Researcher: The target is a metallo-beta-lactamase domain-containing protein from a Candidatus Bathyarchaeota archaeon, possibly just one domain of it, and the design is a 93-residue minibinder.

Target sequence: MVKLKFMGGTHEVGRNAVLLDSGGANLLLDYGVKIGDKPKFPGHIRAKDVDGIIVSHAHLDHSGGVPQFYLREEKPTFATPVTIEVMRVLIRDMIKLSGYWLPFEYIEFESMLRHRKDLAYGEKVQLKNGGFSLLNAGQIPGSAMIDLKTVGKRILYT

Starting binder: DNELANVPFNLPEELQNYQVVAIQNGKKIYLIPVDRDGDDDVTVTLDGDELTIKFSSKKGTRKVILNEKDIEDVSDASFFKNRKKLVKKAAKQ

Here is the predicted structure of the unmutated complex.
Amino acid sequence: MVKLKFMGGTHEVGRNAVLLDSGGANLLLDYGVKIGDKPKFPGHIRAKDVDGIIVSHAHLDHSGGVPQFYLREEKPTFATPVTIEVMRVLIRDMIKLSGYWLPFEYIEFESMLRHRKDLAYGEKVQLKNGGFSLLNAGQIPGSAMIDLKTVGKRILYT
Amino acid sequence: DNELANVPFNLPEELQNYQVVAIQNGKKIYLIPVDRDGDDDVTVTLDGDELTIKFSSKKGTRKVILNEKDIEDVSDASFFKNRKKLVKKAAKQ
Repeated sequence: MVKLKFMGGTHEVGRNAVLLDSGGANLLLDYGVKIGDKPKFPGHIRAKDVDGIIVSHAHLDHSGGVPQFYLREEKPTFATPVTIEVMRVLIRDMIKLSGYWLPFEYIEFESMLRHRKDLAYGEKVQLKNGGFSLLNAGQIPGSAMIDLKTVGKRILYT
Repeated sequence: DNELANVPFNLPEELQNYQVVAIQNGKKIYLIPVDRDGDDDVTVTLDGDELTIKFSSKKGTRKVILNEKDIEDVSDASFFKNRKKLVKKAAKQ
């Protein structure tokens, strides 16, 4: 059985997050932020309930909430190298401009970077019941679709 | 807004405001909605050949089963244009 829970985009635009129960691992696909007057995040997820995070795009509506998971956890974040480099710029700027309102600081983002796993397009990551890789999404440099196989199913997050 | 903007074709009306995640189960490809406007909690479960989208709110729960819709009917909508090409490529692996 495969289960997806849509944590952000189903209630408000601009905060992408999908929690995937892959039958052996809980994977978080993006965790964005909408800045507005006050930053708004996707539905709450306990960091201990996430085994890994995959970031498809560096844009803040896909990535901007990810540092929140590094207050006390050391789980991996997977992304293309270009996505990581663009995140360094965007998230640093967000913290400089809106840091008072954020539930994390730059040190949490640095912790995410220390636990990151850079993936080339097509590079396979093994999971208990399958694996995943990042495919070129084609719109911006570094952007990816997530191609995941588990328990005889295949999921393409675009 | 694009004046040549396309409207999603062949999607059930319950799903019109969604971006789509593709799931392959054997030869079937399901398009799963993301990023919709509304008050419902959304959970998608694939168990065997049955895809269930559960919408839950204070008003109740409803179910949508997508395996009755041919995703090929949505191929002409520009909303899904690039995603469908990539889904077909990934499905051949």

Where do they meet?

Modeller: Mainly along two target strands. The binder's first strand pairs with the stretch around target R154 and L156, and its third with target V2, L4 and F6. All structures and outcomes here are computed predictions, not laboratory measurements. Each variant is compared with its parent, the best design so far.

Researcher: Binder F9, in a loop, has no steady target contact. Is F9->Y expected to keep, gain or lose binding?

Modeller: Likely to keep it. The tyrosine only grazes target A137, so its hydroxyl seems to add little. The parent stays.

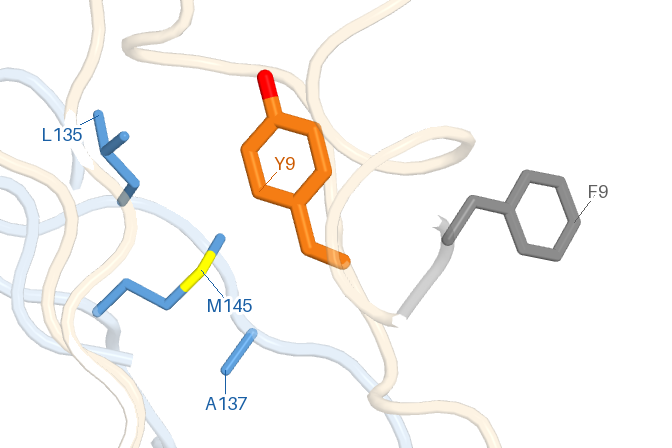
F9->Y near target L135, A137 and M145, with the old binder overlaid on the new pose, the old side chain gray, the new orange and target residues blue. Only one of the repeated predictions is pictured each time, with dashes for its possible hydrogen bonds; the text follows the consensus of the predictions, so the two can differ.

Researcher: Binder loop residue D39 brushes target H11. Is the effect of D39->N on affinity positive, negative or null?

Modeller: About null, as predicted, so it is not kept. Asparagine lightly touches target G9 and T10, and the charge appears to matter little here.

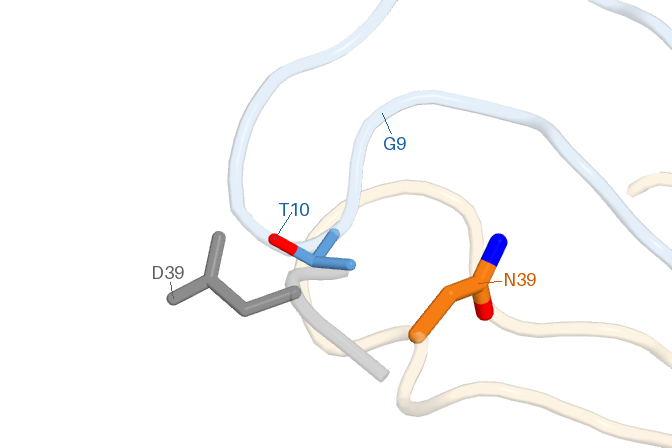
D39->N near target G9 and T10, with the old binder overlaid.

Researcher: Binder Q24 pairs backbones with target R154, while V42 pairs with and rests against target F6. How do Q24->V and V42->S together affect recognition?

Modeller: Predicted recognition suffers, and no reliable pose emerges. Serine may cover the aromatic ring poorly, but either substitution could be responsible.

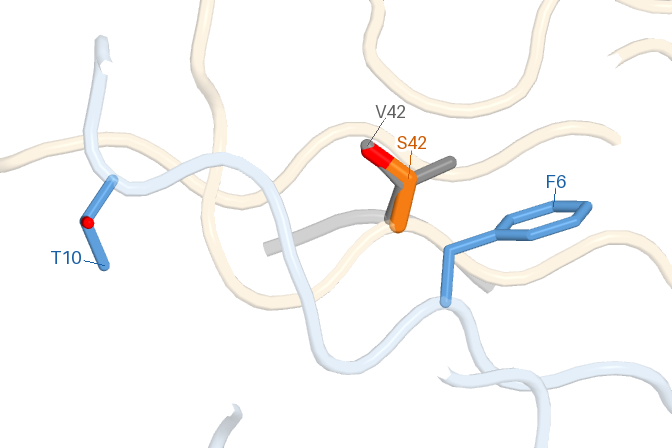
V42->S near target F6 and T10.

Researcher: I23, in the binder's first strand, lies against target I155. Should I23->D keep, gain or lose binding?

Modeller: It is likely to lose binding, and its placement becomes uncertain. A charge beside that hydrophobic side chain probably sheds water without compensation.

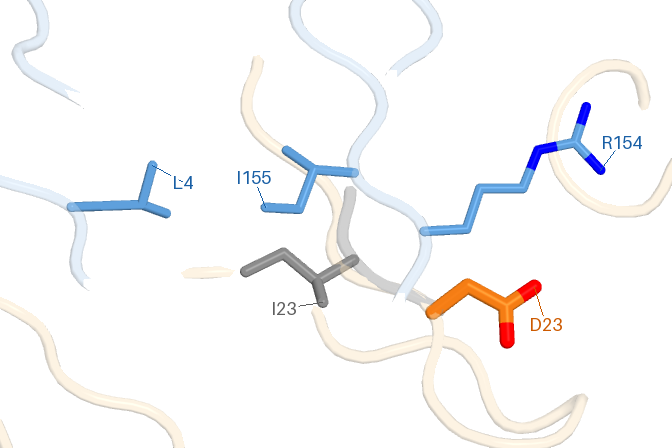
I23->D near target L4, R154 and I155.

Researcher: What is the effect on affinity of I23->P with V42->F, at the binder's contacts with target I155 and F6?

Modeller: Negative in the prediction, with no dependable pose. Proline lacks a backbone NH and may distort the strand, while phenylalanine may crowd target F6. Their effects cannot be separated.

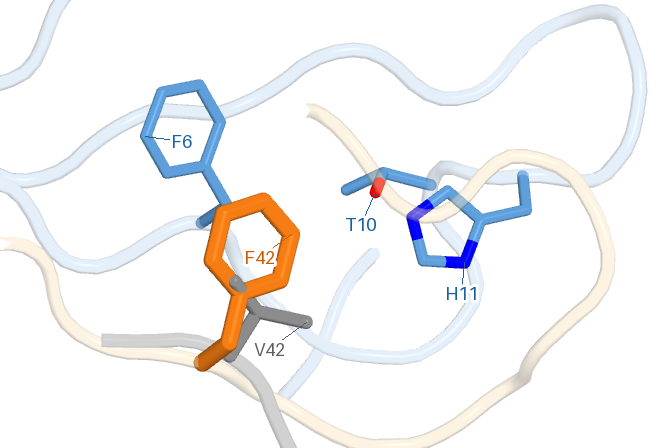
V42->F near target F6, T10 and H11.

Researcher: Binder loop residue D37 grazes target T10. L46, in the third strand, pairs with target V2 and leans on K153. How does recognition fare with D37->I and L46->R?

Modeller: It is predicted to suffer, and the binder cannot be placed with confidence. Arginine could repel target K153, though the loop substitution may contribute.

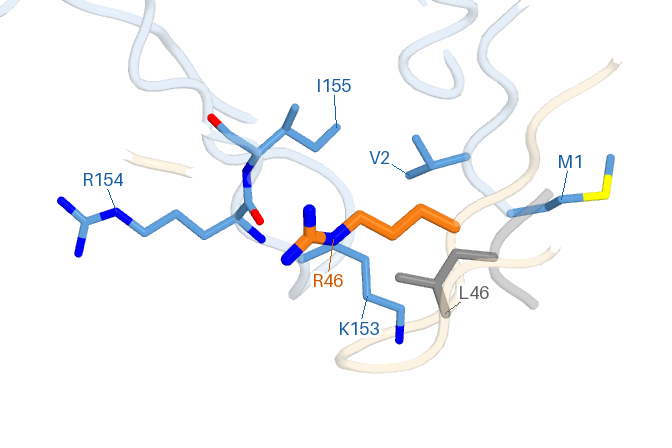
L46->R overlaid on the earlier pose, near target V2, K153 and I155.

Researcher: L46->H alters that same contact with target V2 and K153, and A90->G changes a second-helix residue with no steady contact. Is binding kept, gained or lost?

Modeller: Likely lost, relative to the parent, with the pose unresolved. Histidine may suit the lysine's hydrocarbon stem less well than leucine, or glycine may loosen the helix. The starting design remains the parent.

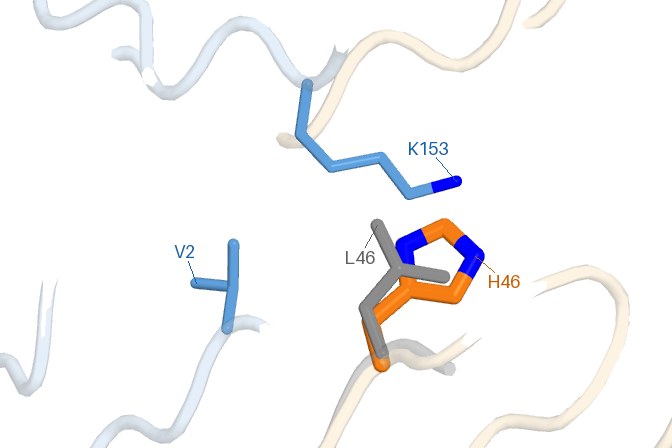
L46->H near target V2 and K153.

Researcher: Binder D1 has no lasting contact, and D37 just reaches target T10. Are D1->G and D37->E together positive, negative or null for affinity?

Modeller: Positive, as modelled, and this variant becomes the parent. G1 stays free, while E37 brushes target V13 as well as T10. Glutamate's extra reach may help, but the contacts are light and neither substitution is isolated.

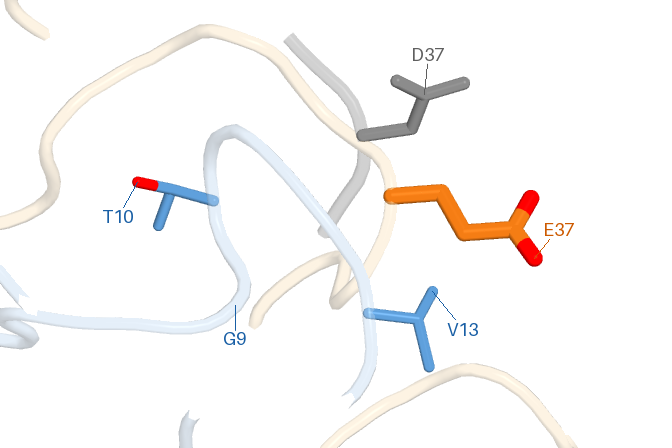
D37->E near target G9, T10 and V13.

Researcher: A22, in the binder's first strand, pairs backbones with target L156. What does A22->D do to recognition?

Modeller: Predicted recognition suffers greatly, leaving no trustworthy pose. Aspartate is a poor strand former and would put charge beside a leucine, which may undermine the pairing.

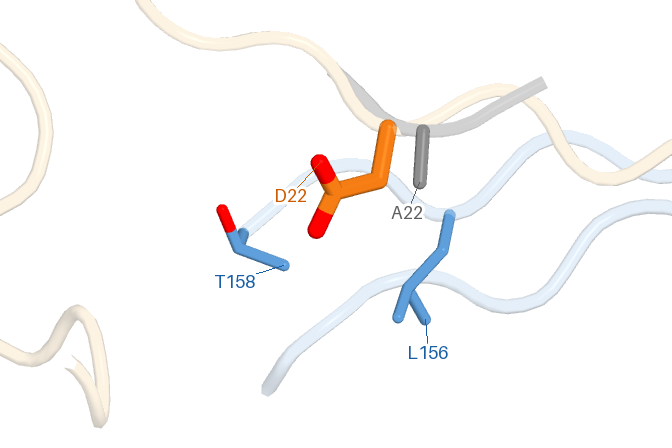
A22->D near target L156 and T158.

Researcher: Binder E37 skims target T10 and V13, and L46 meets target V2 and K153. Would E37->D with L46->Y keep, gain or lose binding?

Modeller: It is likely to lose a great deal, and no clear pose remains. Tyrosine may be too bulky there, although the return to aspartate also shortens the loop's side chain.

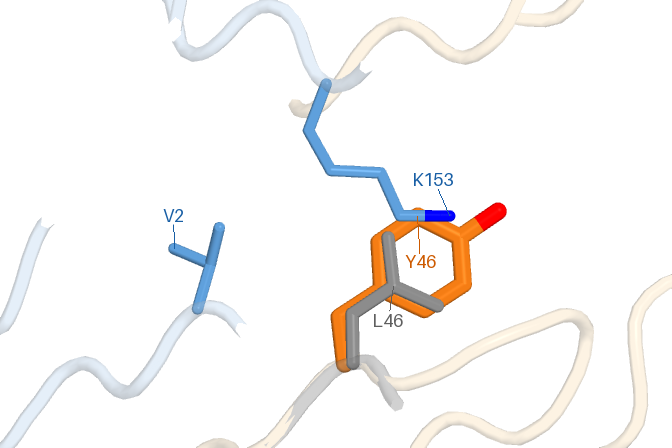
L46->Y near target V2 and K153.

Researcher: Binder N25, in the first strand, touches and hydrogen-bonds to target K153. D35, in the second, grazes target G9 and T10. Which way do N25->Y and D35->S move affinity?

Modeller: The computed effect is negative. Neither new residue holds a steady contact, although binder F9 now meets target M145. Losing the bond to the lysine is a plausible cause, but not an isolated one.

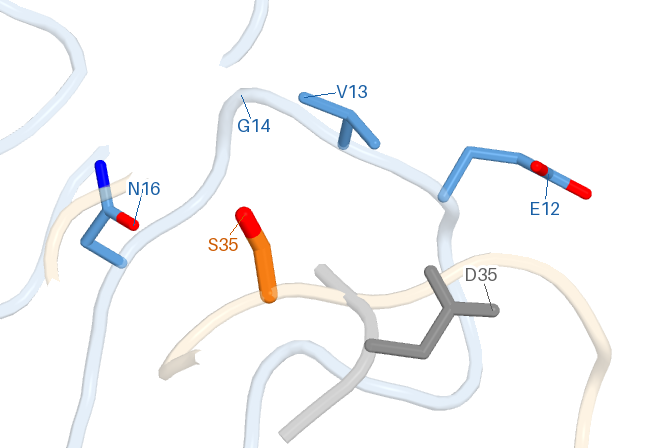
D35->S near target E12, V13 and N16, with the old binder overlaid.

Researcher: In the binder's third strand, V42 pairs with and covers target F6, and T43 lies against target K3. How do V42->E and T43->Y affect recognition?

Modeller: It is expected to suffer badly, with no reliable placement. Charge against the aromatic ring looks unfavorable, though the tyrosine's bulk could also matter.

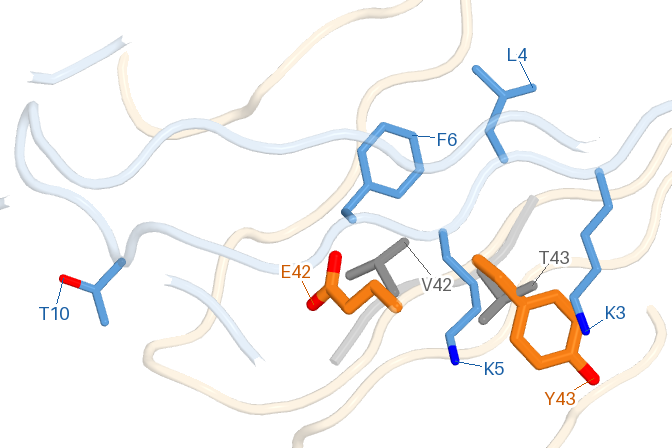
V42->E and T43->Y near target K3, L4, K5 and F6.

Researcher: On that strand, D41 hydrogen-bonds to target H11 and T45 rests on target M1. Do D41->W and T45->S keep, gain or lose binding?

Modeller: They are likely to lose binding, and the pose is uncertain. Tryptophan cannot accept a hydrogen bond as aspartate does, and serine lacks threonine's methyl group. Either might account for it.

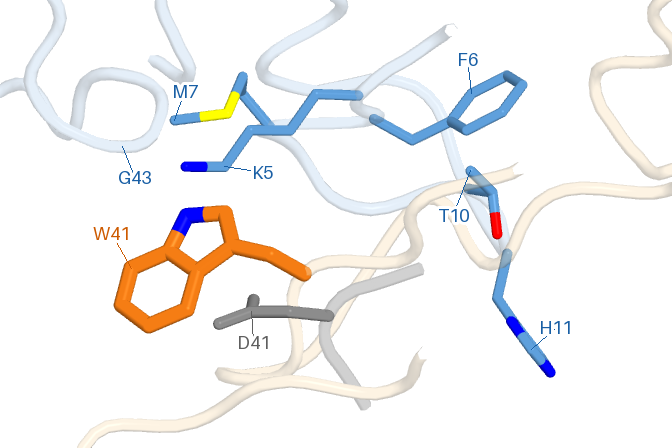
D41->W near target K5, F6, T10 and H11.

Researcher: R83, in the binder's second helix, makes no steady contact. Is R83->F positive, negative or null for affinity?

Modeller: Strongly positive in the prediction, making this the new parent. Phenylalanine settles against target L156 and T158. Elsewhere, binder A5 meets target Y121 and forms a backbone hydrogen bond with N136, while binder F9 contacts target M145. The ring probably covers nonpolar surface that suits arginine poorly, which may help seat the rest of the binder.

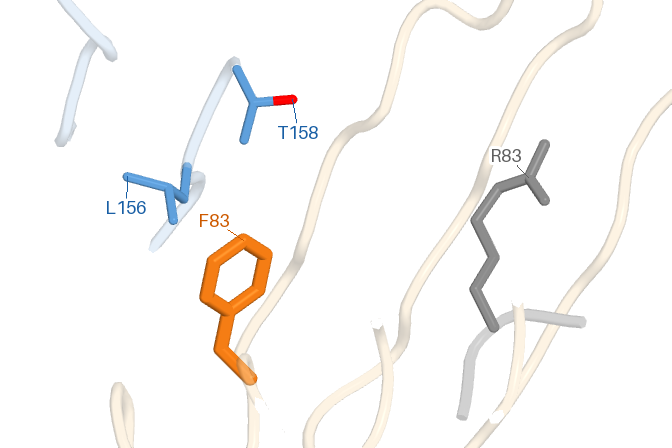
R83->F near target L156 and T158, with the old binder overlaid.

Researcher: Binder loop residue D49 also has no steady contact. What happens to recognition with D49->W?

Modeller: Modelled recognition suffers sharply. Tryptophan finds no stable partner, binder V21 loses target L4 and Y157, and binder D76 loses its salt bridge to target K149. Local contacts do not explain this, though the loop may change shape.

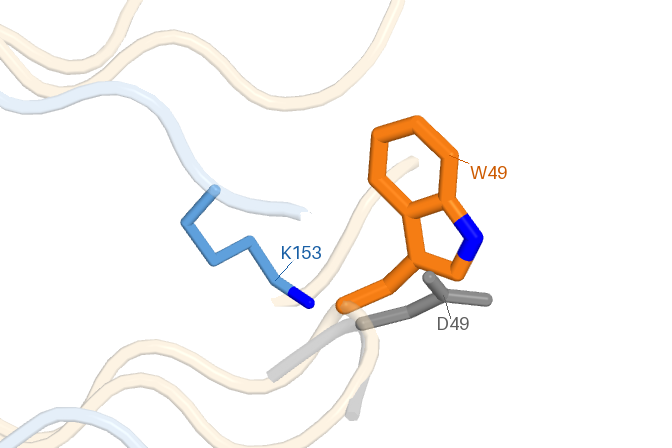
D49->W near target K153.

Researcher: V34, in the binder's second strand, sits against target F6. Is V34->T expected to keep, gain or lose binding?

Modeller: Likely to lose much of it. Threonine only brushes target G9 and T10. Binder I32 picks up target F6, but binder Q19 loses target Y157 and binder V21 loses target L4. As threonine and valine are similar in size, the added polarity is the probable cause.

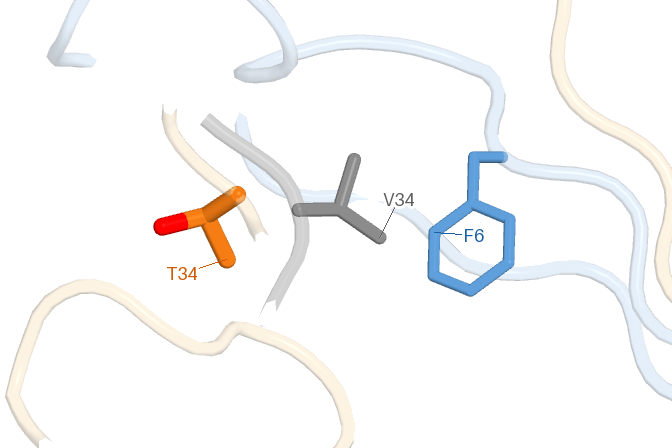
V34->T near target F6.

Researcher: N6, in the binder's first helix, grazes target Y121 and N136, and D47, in its third strand, contacts target M1. What is the effect of N6->K with D47->N on affinity?

Modeller: Strongly negative, as computed, with no convincing pose. Both make the binder more positive near a site rich in lysines, but that explanation is tentative.

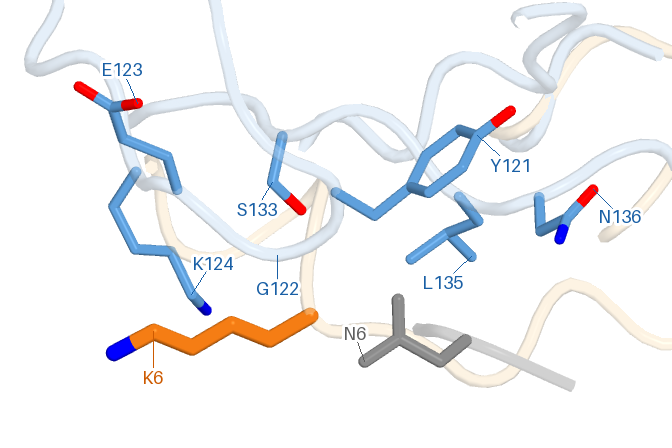
N6->K overlaid on the earlier pose, near target Y121, K124 and N136.

Researcher: In the current parent, binder E37 rests against target V13. How does E37->F affect recognition?

Modeller: Predicted recognition suffers greatly. The ring lies on target T10 and the pose shifts. Binder L4 gains target R154 and L156, and binder P8 meets target M145, but binder A5 and F9 lose their contacts with target Y121, N136 and M145. Accommodating the ring seems to cost a better arrangement elsewhere.

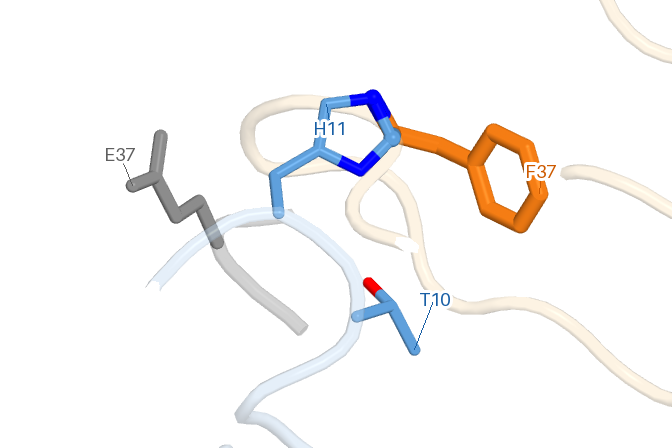
E37->F near target T10 and H11, with the old binder overlaid.

Researcher: Which design is best overall?

Modeller: The one carrying D1->G, D37->E and R83->F. It is predicted to be far better than the start, with a confidently modelled interface.

Final binder: GNELANVPFNLPEELQNYQVVAIQNGKKIYLIPVDREGDDDVTVTLDGDELTIKFSSKKGTRKVILNEKDIEDVSDASFFKNFKKLVKKAAKQ

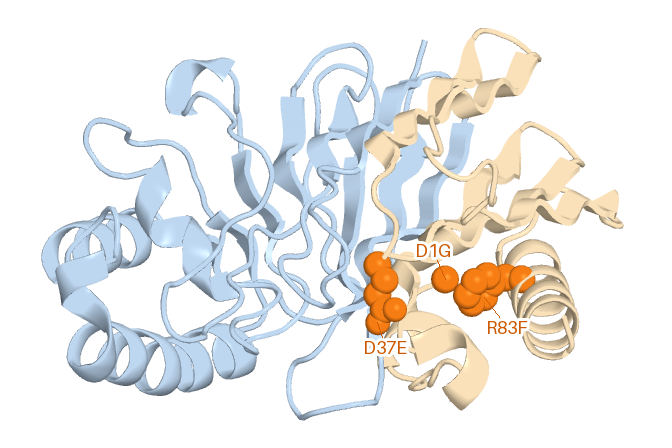
The final complex, with the target pale blue, the binder pale orange and side chains that differ from the start as orange spheres.

Researcher: What does this target want from a binder?

Modeller: The predictions favor backbone pairing along both target strands: binder V20, A22 and Q24 with target T158, L156 and R154, and binder V42, V44 and L46 with target F6, L4 and V2. They favor compact hydrophobic side chains around target L4 and F6, supplied by binder V21, V34, V42 and V44, and aromatic ones over target L156, supplied by binder F79, F80 and F83. Among those side chains, single substitutions support only V34 and F83.

Around this core, binder N25 hydrogen-bonds to target K153, binder D76 forms salt bridges with target K149 and R154, and binder A5 and F9 bond to the backbone of target N136. Flexible glutamate is preferred to phenylalanine at binder position 37.

The predictions argue against aspartate at binder positions 22 and 23, a hydroxyl at 34, and tryptophan at 49, even though that loop position has no steady contact. They also favor keeping V42 and L46, with less certainty, since every replacement there comes with a second substitution.